# An antibody Fv against ribosomal protein S18

The surface covered by this antibody lay on two stretches of the 30S ribosomal protein S18 from Streptomyces, both part loop and part helix. One mixed tyrosines with charged side chains, and the other presented a largely hydrophobic run ending in a histidine. All structures and effects on binding described here came from computer prediction, not from laboratory measurement.

Target sequence: MARRQTTKPLKPRPNPLDTARITYIDYKDTDLLRKFISDRGKIRSRRVTRVTARQQRQLAAAIKNAREMALLPHVGNR

Starting Fv: VH: QVQLQQSGGGSVKPGGSLKLSCSASGFPVSEYLMSWVRQTPEKRLEWVASMDVKGGTYYPDTVKGRFTISRDTVKNIVYLQMSSLRSEDTAMYYCVRLSLNISYWGQGTTVTVSS VL: DVLLTQTPLSLPVSLGEQASISCRSSQSLVDSNGITYLEWYLQKPGQSPKLLIYKASNRASGVPDRFSGSGSGTDFTLKISRVEAEDLGIYYCFQWLGFIVTFGGGTKLEIK

Computed backbone of the complex, before any changes:
């Protein structure tokens, strides 16, 4: 369902991964990964993060790997 | 703000035991890789224990079987139980929250093992 | 077990000179994704160690650009382009390929 766009151009918010020149999303960099995880432990939506769809998939994979390697806690267990 | 406050050091004879404590504030110890690192009188740094977020424990061969890392997630404290202590275990012991880009170190606790 | 060998053990310098410290690893520090987990720490007198360089060449936040790390595989170098008085202390290399970590023996940077 299409939504009407505003008549004013919106200044795009910077992509935080591109700004930091991060091309590889490292599962050991849990300080980075935690910036993309909500208080409830879910990956933040792309509306909030402003990352590309490819970067979002890379973040999800790195977060899953970090949890499997016991570097990040699993969802919902705080 | 992240802080690591250590206690429990002291002097002990060879063969003795000590338990070091590391009280964490600003974060839950169960959500981070927590480690113990010691600095010998010769200023060498030696890793001696880690605990991952699932409670898995890791030790170098030099202390394996003698040292045990544990935690109390209610009190938010990480421990290092040291047994069968030797003179070469004399060091300043640091509690560390290891991270790839940033690490937080406690203030250090001195352990002296001498007759 | 990964052994890190630092040279030299003591490095006297004059202020403003370049300093170069070597760290050699007994095994490759590159993981299956091609990432090198070699770090450099500085311990100033009376302080706990502080991170300078991670992943062999990335400066940690707040570290001046006169510090640079290089190398790959098993041979690594830390360079300080112009030594300042605040740079004095003991430098350690550190490997974090797995959960078993090791430090180099340390290099004391001191005034000639």
């Amino acid at each position: 369902m299409a939504r009407r766009q505003t008549t004013k151009p919106l200044k795009p918010r910077p992509n935080p991964l591109d700004t930091a020149r991060i091309t590889y999303i490292d599962y050991k960099d849990t300080d980075l990964l935690r910036k993309f995880i909500s208080d409830r432990g879910k990956i933040r939506s792309r509306r909030v993060t402003r990352v590309t769809a490819r970067q979002q998939r890379q973040l999800a994979a790195a977060i899953k790997n970090a949890r499997e390697m016991a570097l990040l806690p699993h969802v919902g267990n705080r | 703000q992240v802080q690591l406050q250590q206690s429990g050091g002291g002097s002990v004879k060879p063969g003795g035991s000590l338990k070091l404590s590391c009280s964490a504030s600003g974060f839950p110890v169960s959500e981070y890789l927590m480690s113990w690192v010691r600095q010998t009188p010769e200023k060498r740094l030696e890793w001696v224990a880690s605990m991952d977020v699932k409670g898995g424990t890791y030790y170098p061969d030099t202390v394996k079987g003698r040292f045990t890392i544990s935690r109390d997630t209610v009190k938010n404290i990480v421990y290092l139980q040291m047994s069968s202590l030797r003179s070469e275990d004399t060091a300043m012991y640091y509690c560390v929250r290891l991270s790839l880009n940033i690490s937080y170190w406690g203030q250090g606790t001195t352990v002296t093992v001498s007759s | 077990d990964v052994l890190l060998t630092q040279t030299p053990l003591s490095l006297p310098v004059s202020l403003g000179e370049q300093a170069s410290i070597s760290c050699r690893s007994s095994q490759s520090l590159v993981d299956s994704n091609g990432i090198t987990y070699l770090e450099w720490y500085l311990q100033k007198p009376g302080q706990s160690p502080k991170l300078l360089i991670y992943k062999a060449s990335n400066r940690a936040s707040g570290v001046p650009d006169r510090f640079s790390g290089s190398g790959s595989g098993t041979d690594f170098t830390l360079k300080i382009s112009r030594v300042e008085a605040e740079d004095l202390g003991i430098y350690y290399c550190f490997q974090w390929l797995g959960f078993i970590v090791t430090f180099g023996g340390g290099t004391k940077l001191e005034i000639k």

Numbering is sequential along each chain and follows no antibody scheme. Binder residues are labelled heavy or light, and unlabelled residues belong to the target.

At the outset, the light chain and heavy CDR-H3 met the stretch from Tyr24 to Asp31, CDR-H1 lay against Arg34, and CDR-H2 covered the region around Ala70. A script chose the swaps, and each trial was built on and compared with the current lead, initially the starting Fv.

## Trial 1: light I35L+I100S

Given light I35L+I100S, the variant was expected to surpass the starting Fv in binding, and it became the current lead. In CDR-L1, light Leu35 rested on Tyr24 as isoleucine had, while light position 100 in CDR-L3 made no lasting contact in either form. Elsewhere, heavy Tyr32 gained a hydrogen bond to Asp31 and light Trp96 settled against Lys28. These shifts may have helped, but neither swap could be credited alone.

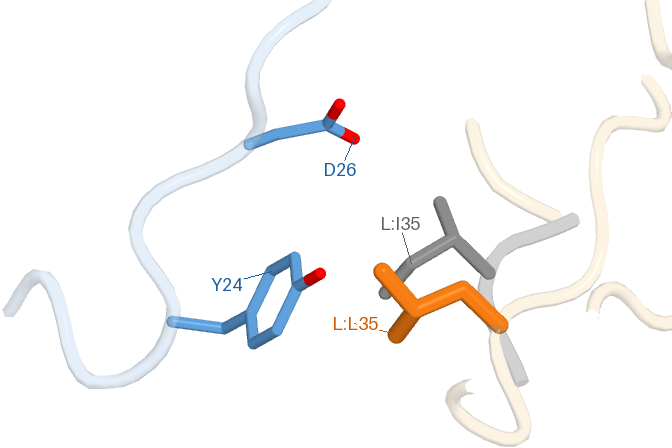
Light I35L is shown near Tyr24 and Asp26, with the old side chain gray, the new one orange and target residues blue. Throughout, dashed lines are the polar contacts of just the one model drawn; the text goes by what most predictions agree on, which may be fewer bonds.

## Trial 2: heavy K54H + light V101L

Compared with the current lead, the binder carrying heavy K54H + light V101L showed a large loss of predicted affinity and was dropped. Heavy Lys54 in CDR-H2 had touched Ala70 and hydrogen-bonded to His74, whereas light Val101 in CDR-L3 had no persistent target contact. The variant could not be placed reliably on the target, so its contacts offered no explanation.

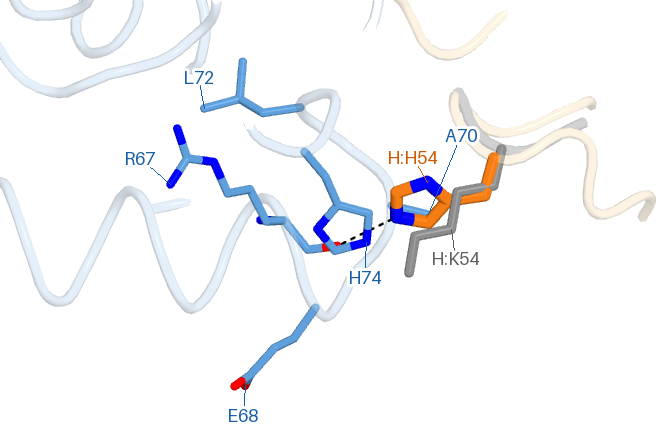
Heavy K54H is shown near Glu68, Ala70 and His74.

## Trial 3: heavy K54F + light Y37N

With heavy K54F + light Y37N, predicted affinity fell steeply and the pair was discarded. No dependable complex emerged. Phenylalanine could not supply the side-chain hydrogen bond from heavy Lys54 to His74. Asparagine lacked the ring and reach of light Tyr37 in CDR-L1, which had bonded to Asp26 and lain against Asp26 and Lys28. Either change could have been responsible.

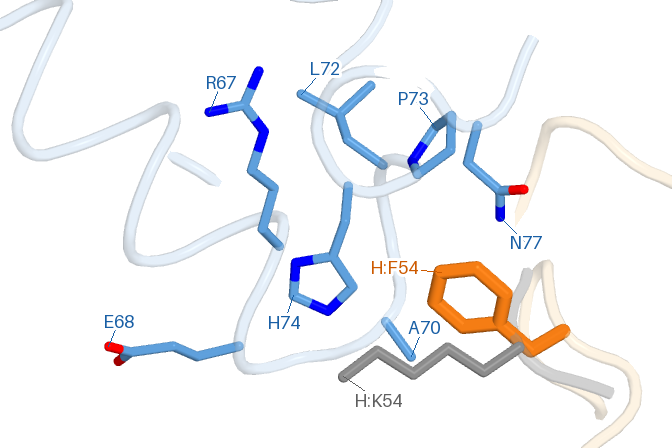
Heavy K54F is shown near Ala70, Leu72 and His74.

## Trial 4: heavy K54H + light L35I+L97N+S100I

In the modelled complex, the heavy K54H + light L35I+L97N+S100I variant bound more favorably and became the current lead. It reversed both swaps of trial 1, with light Ile35 still against Tyr24. Heavy His54 kept the Ala70 contact and the His74 hydrogen bond, and also packed against His74, as a polar ring can. Light Asn97 only grazed Lys28, like the leucine before it.

Heavy Glu31 gained a salt bridge to Arg34, and heavy Tyr32 closed against Asp31. The credit could not be divided, but histidine at heavy position 54 was evidently acceptable in this setting.

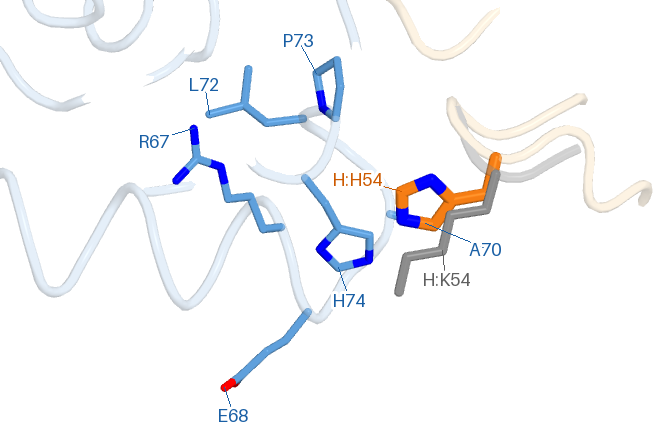
Heavy K54H is shown near Ala70, Pro73 and His74.

## Trial 5: heavy Y32F+S99A

Making heavy Y32F+S99A was predicted to compromise binding, so the current lead stayed. Each swap removed a hydroxyl. Heavy Tyr32 in CDR-H1 had packed against and hydrogen-bonded to Asp31 and Arg34, but phenylalanine kept only the Arg34 packing. Heavy Ser99 in CDR-H3 had bonded to Thr30 and the backbone of Thr30 and Asp31, which alanine merely brushed. This polar patch appeared to reward hydrogen-bonding partners.

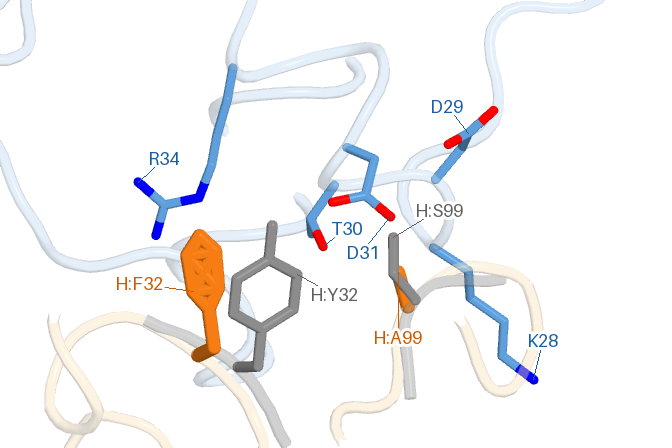
Heavy Y32F+S99A is shown near Thr30, Asp31 and Arg34.

## Trial 6: light I35F

Given light I35F, the variant was expected to fall far short of the current lead and was rejected. The ring kept the Tyr24 contact and also reached Asp26, but light Asn33 lost its hydrogen bond to Tyr24. Since isoleucine and leucine had both been accommodated, the bulkier ring probably disturbed the local fit.

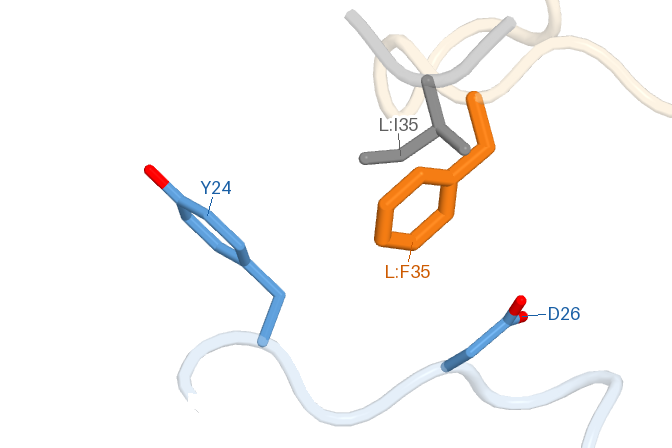
Light I35F is shown near Tyr24 and Asp26.

## Trial 7: heavy Y32N + light W96Y

The binder carrying heavy Y32N + light W96Y showed a severe loss of computed affinity and was set aside. Its position on the target was unresolved. Asparagine was probably too short to span Asp31 and Arg34 as heavy Tyr32 had. Light Trp96 in CDR-L3 had made a backbone hydrogen bond to Lys28 and touched both Lys28 and Leu71, a link between the two stretches that a smaller ring might not sustain.

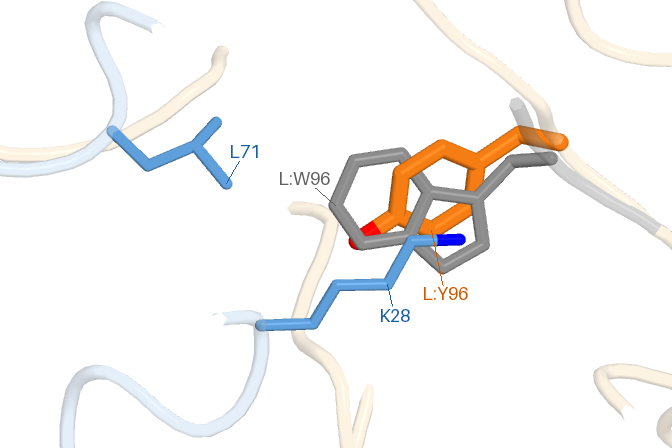
Light W96Y is shown near Lys28 and Leu71, with the variant laid onto the earlier design's pose.

## Trial 8: heavy L33M+H54V + light Y37L+W96D

With heavy L33M+H54V + light Y37L+W96D, predicted affinity dropped sharply, and none of the swaps was kept. No credible binding geometry was found. Heavy Leu33 in CDR-H1 had touched Leu71, and methionine preserved its hydrophobic character. The other swaps removed rings that had met His74, Asp26, Lys28 and Leu71, along with side-chain hydrogen-bonding groups, so several causes were plausible.

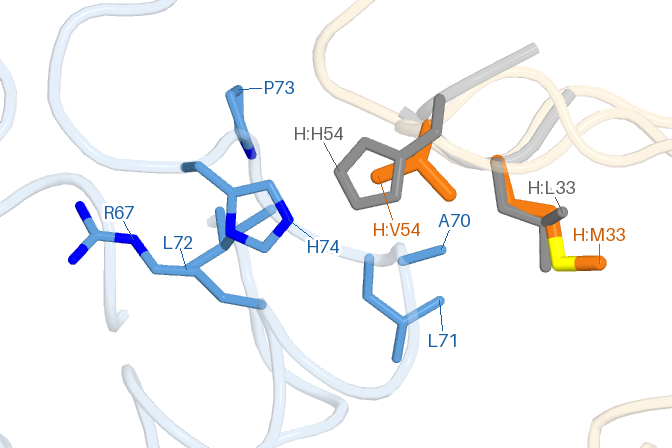
Heavy L33M+H54V is shown near Ala70, Leu71 and His74, with the variant laid onto the earlier design's pose.

## Trial 9: heavy S99R + light Y37H+K55H+W96D

The heavy S99R + light Y37H+K55H+W96D variant bound far less favorably in the model and was abandoned. Again the complex was too uncertain to read. Asp26 stood to lose both its hydrogen bond from light Tyr37 and its salt bridge with light Lys55 in CDR-L2, since histidine is shorter and mostly neutral. Arginine may also have crowded Thr30, while aspartate was a poor substitute for tryptophan beside Leu71.

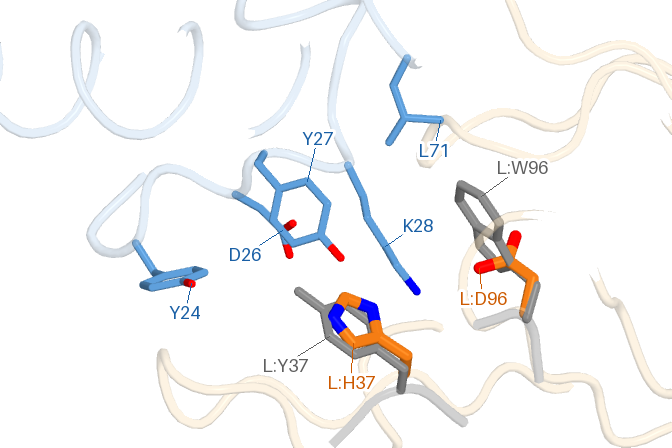
Light Y37H+W96D is shown near Asp26, Lys28 and Leu71, with the variant laid onto the earlier design's pose.

## Trial 10: heavy L33M + light Y37H

Making heavy L33M + light Y37H was predicted to impair binding badly, and the current lead stood. The model gave no trustworthy arrangement. Histidine may have been unable to reach Asp26 as light Tyr37 did, although a changed fit of heavy Met33 against Leu71 could not be excluded.

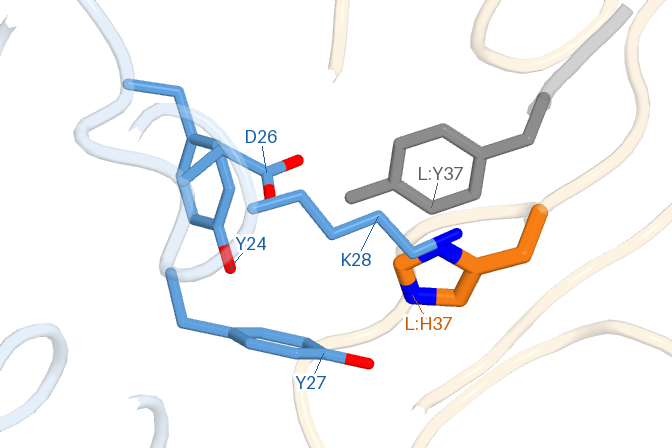
Light Y37H is shown near Asp26, Tyr27 and Lys28.

## Trial 11: light F99A+V101L

Given light F99A+V101L, the variant was expected to outdo the current lead, which it replaced. Light Phe99 had only skimmed Met69, Ala70 and Leu71, and neither new CDR-L3 residue held a steady contact. Light Tyr37 gained packing against Tyr27, while heavy Ser99 lost a hydrogen bond to Thr30. The benefit may have been indirect, through loop shape. Both swaps of trial 2 were now in the current lead, showing how much their effect depended on context.

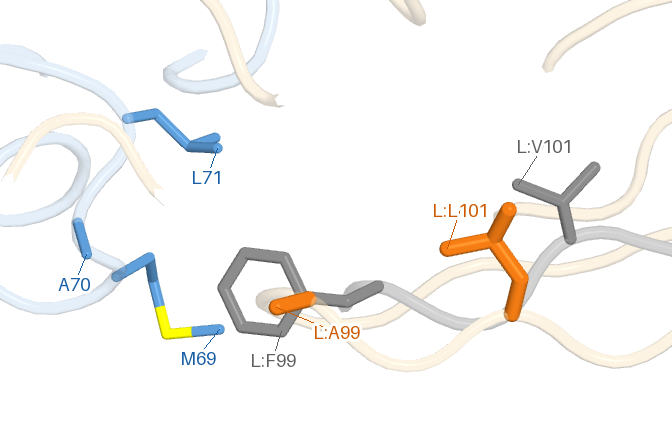
Light F99A+V101L is shown near Met69, Ala70 and Leu71.

## Trial 12: heavy D52E + light N97S

The binder carrying heavy D52E + light N97S showed a loss of predicted affinity and was not retained. Heavy Glu52 touched Ala70 as aspartate had, and light Ser97 kept a faint contact with Met69 but not Tyr27. Heavy His54 gained a bond to the His74 backbone, yet heavy Val53 lost contact with Leu72. The longer acid may have nudged CDR-H2 out of place.

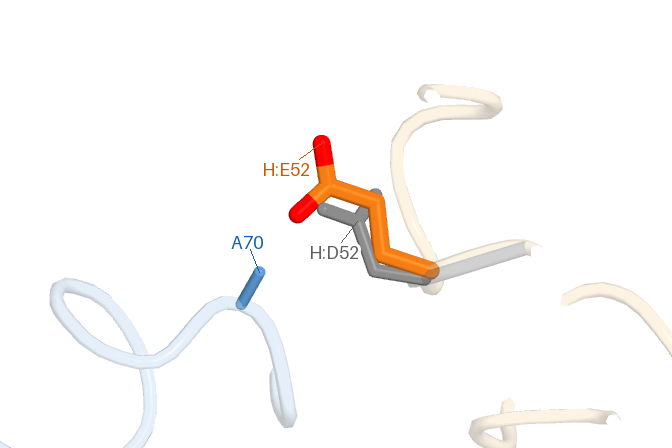
Heavy D52E is shown beside Ala70.

## Trial 13: heavy Y32E

With heavy Y32E, predicted affinity went down and the tyrosine was kept. Glutamate formed a salt bridge with Arg34 but gave up the ring's packing and hydrogen bonds and placed negative charge near Asp31. Heavy Arg97 also came close to the like-charged Arg34. A neutral polar ring seemed better suited to these opposite charges than an acid that attracted one and repelled the other.

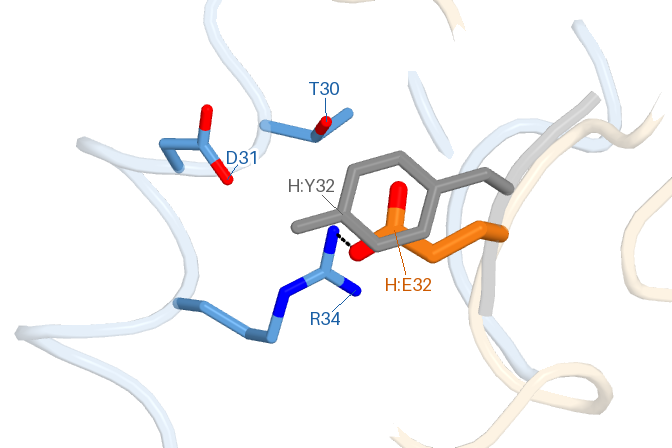
Heavy Y32E is shown near Thr30, Asp31 and Arg34.

## Trial 14: heavy I102T

In the modelled complex, the heavy I102T variant bound more favorably and became the current lead. Neither isoleucine nor threonine at this CDR-H3 position touched the target consistently, so contacts did not explain the gain. The smaller, more polar residue may have suited the loop's conformation.

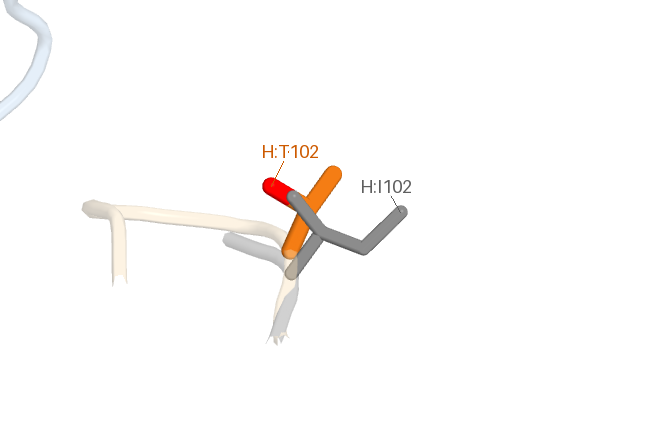
Heavy I102T is shown with no target residue close enough to be drawn.

## Trial 15: heavy D52Y+L100S

Making heavy D52Y+L100S was predicted to weaken binding greatly, and the pair was dropped. No reliable complex was obtained. Heavy Leu100 in CDR-H3 had nestled against Asp26, Lys28 and Asp29, with a backbone hydrogen bond to Lys28. Serine offered much less packing surface, and tyrosine may have been too large for the place of heavy Asp52 beside Ala70.

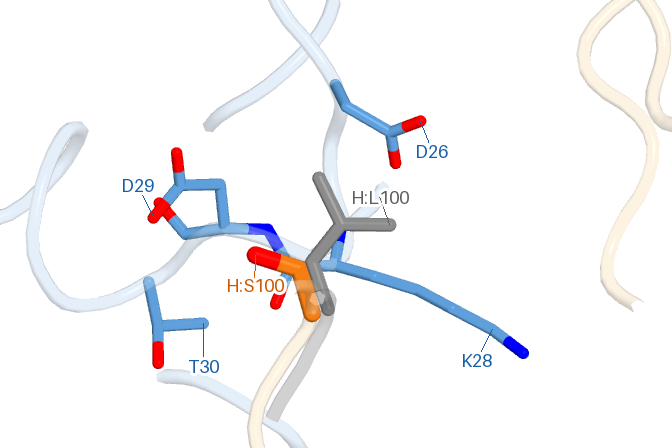
Heavy L100S is shown near Asp26, Lys28 and Asp29, with the variant laid onto the earlier design's pose.

## Trial 16: heavy V53I + light D31Y

Given heavy V53I + light D31Y, the variant was expected to trail the current lead by a wide margin and was rejected. Heavy Ile53 still touched Ala70 through Pro73 but lost valine's backbone hydrogen bond to Ala70. Heavy His54 lost its His74 packing and its bond to the Leu72 backbone, suggesting that the added bulk displaced CDR-H2. Light Tyr31 in CDR-L1 packed against Tyr27, which aspartate had only grazed, but this evidently did not compensate.

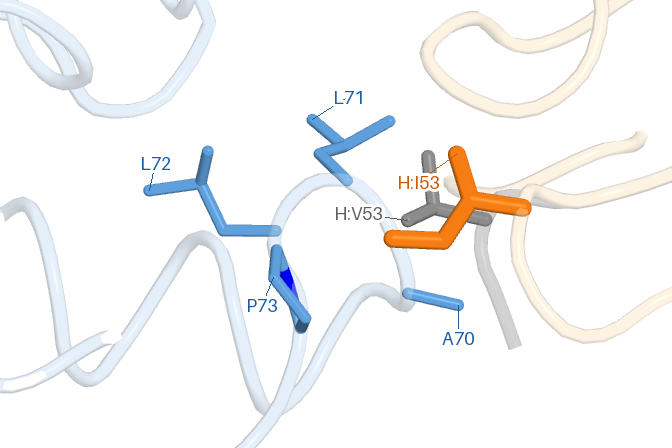
Heavy V53I is shown near Ala70, Leu71, Leu72 and Pro73.

## Trial 17: heavy L100G + light G98L

The binder carrying heavy L100G + light G98L showed a large loss of computed affinity and was discarded. Heavy Gly100 preserved the backbone bond to Lys28 but lost all of leucine's packing, and heavy Tyr32 lost its packing against Arg34. Light Leu98 in CDR-L3 met Met69 more fully than glycine had, and light Ile35 and light Lys55 pressed against Asp26. These additions apparently could not offset the missing side chain or a possible strain from replacing the light-chain glycine.

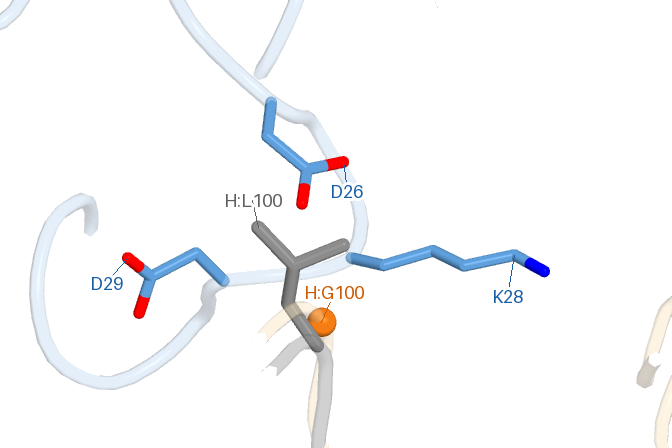
Heavy L100G is shown near Asp26, Lys28 and Asp29.

## Trial 18: heavy D52N+V53P+H54K + light Y37H

With heavy D52N+V53P+H54K + light Y37H, predicted affinity fell heavily and the current lead remained. Heavy Asn52 still touched Ala70, but heavy Pro53, lacking a backbone NH, lost the Ala70 hydrogen bond and met only Leu71. Heavy Lys54 kept only the His74 packing, and light His37 touched Lys28 without reaching Asp26 or Tyr27. Light Asn33 gained contact with Tyr24, but the grip on both stretches appeared to have loosened.

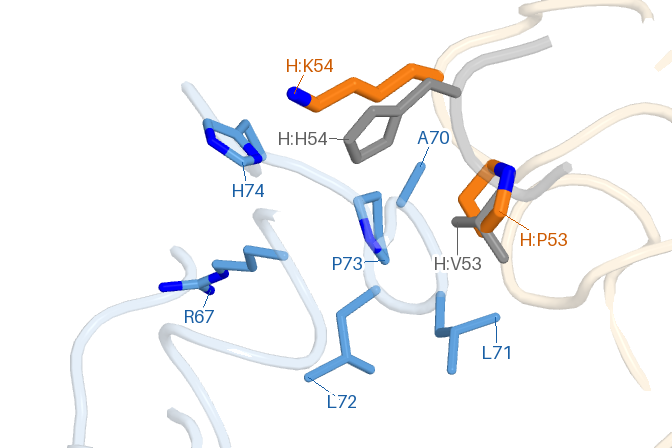
Heavy V53P+H54K is shown near Ala70, Leu71, Leu72 and His74.

## What the target favored

The best design was that of trial 14, which differed from the start by heavy K54H+I102T and light L97N+F99A+V101L. It was predicted to bind far better than the starting Fv, with a confidently modelled interface.

Final Fv: VH: QVQLQQSGGGSVKPGGSLKLSCSASGFPVSEYLMSWVRQTPEKRLEWVASMDVHGGTYYPDTVKGRFTISRDTVKNIVYLQMSSLRSEDTAMYYCVRLSLNTSYWGQGTTVTVSS VL: DVLLTQTPLSLPVSLGEQASISCRSSQSLVDSNGITYLEWYLQKPGQSPKLLIYKASNRASGVPDRFSGSGSGTDFTLKISRVEAEDLGIYYCFQWNGAILTFGGGTKLEIK

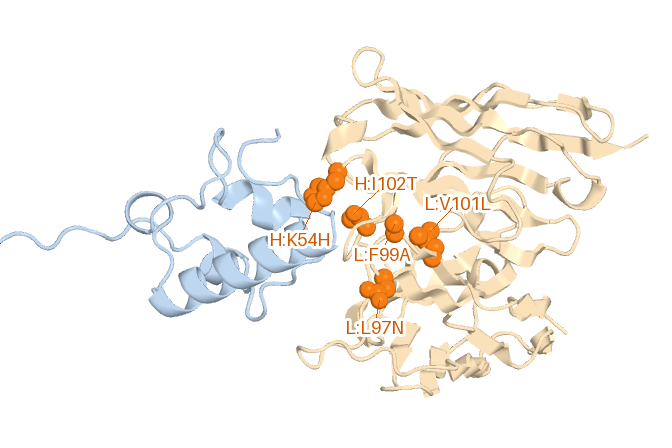
The whole final complex is shown with the target pale blue, the binder pale orange and side chains that differ from the start as orange spheres.

Along Tyr24 to Asp29, the predictions favored an aliphatic residue at light position 35, light Tyr37 and a positive light Lys55 for Asp26, and the large nonpolar surfaces of light Trp96 and heavy Leu100 against Lys28. At Asp31 and Arg34, they favored the ring and hydroxyl of heavy Tyr32, flanked by salt bridges from heavy Arg97 and heavy Glu31. Along Ala70 to His74, they favored a short heavy Asp52, a compact heavy Val53 that allowed backbone pairing, and a hydrogen-bonding ring at heavy His54.

The predictions disfavored an aromatic ring at light position 35 and an acid beside Asp31. They also went against enlarging heavy positions 52 and 53 or trimming light Tyr37, light Trp96 and heavy Leu100, although that evidence came only from combined swaps. The room for predicted improvement lay mostly at CDR3 positions with little or no target contact, with the main contacts left intact.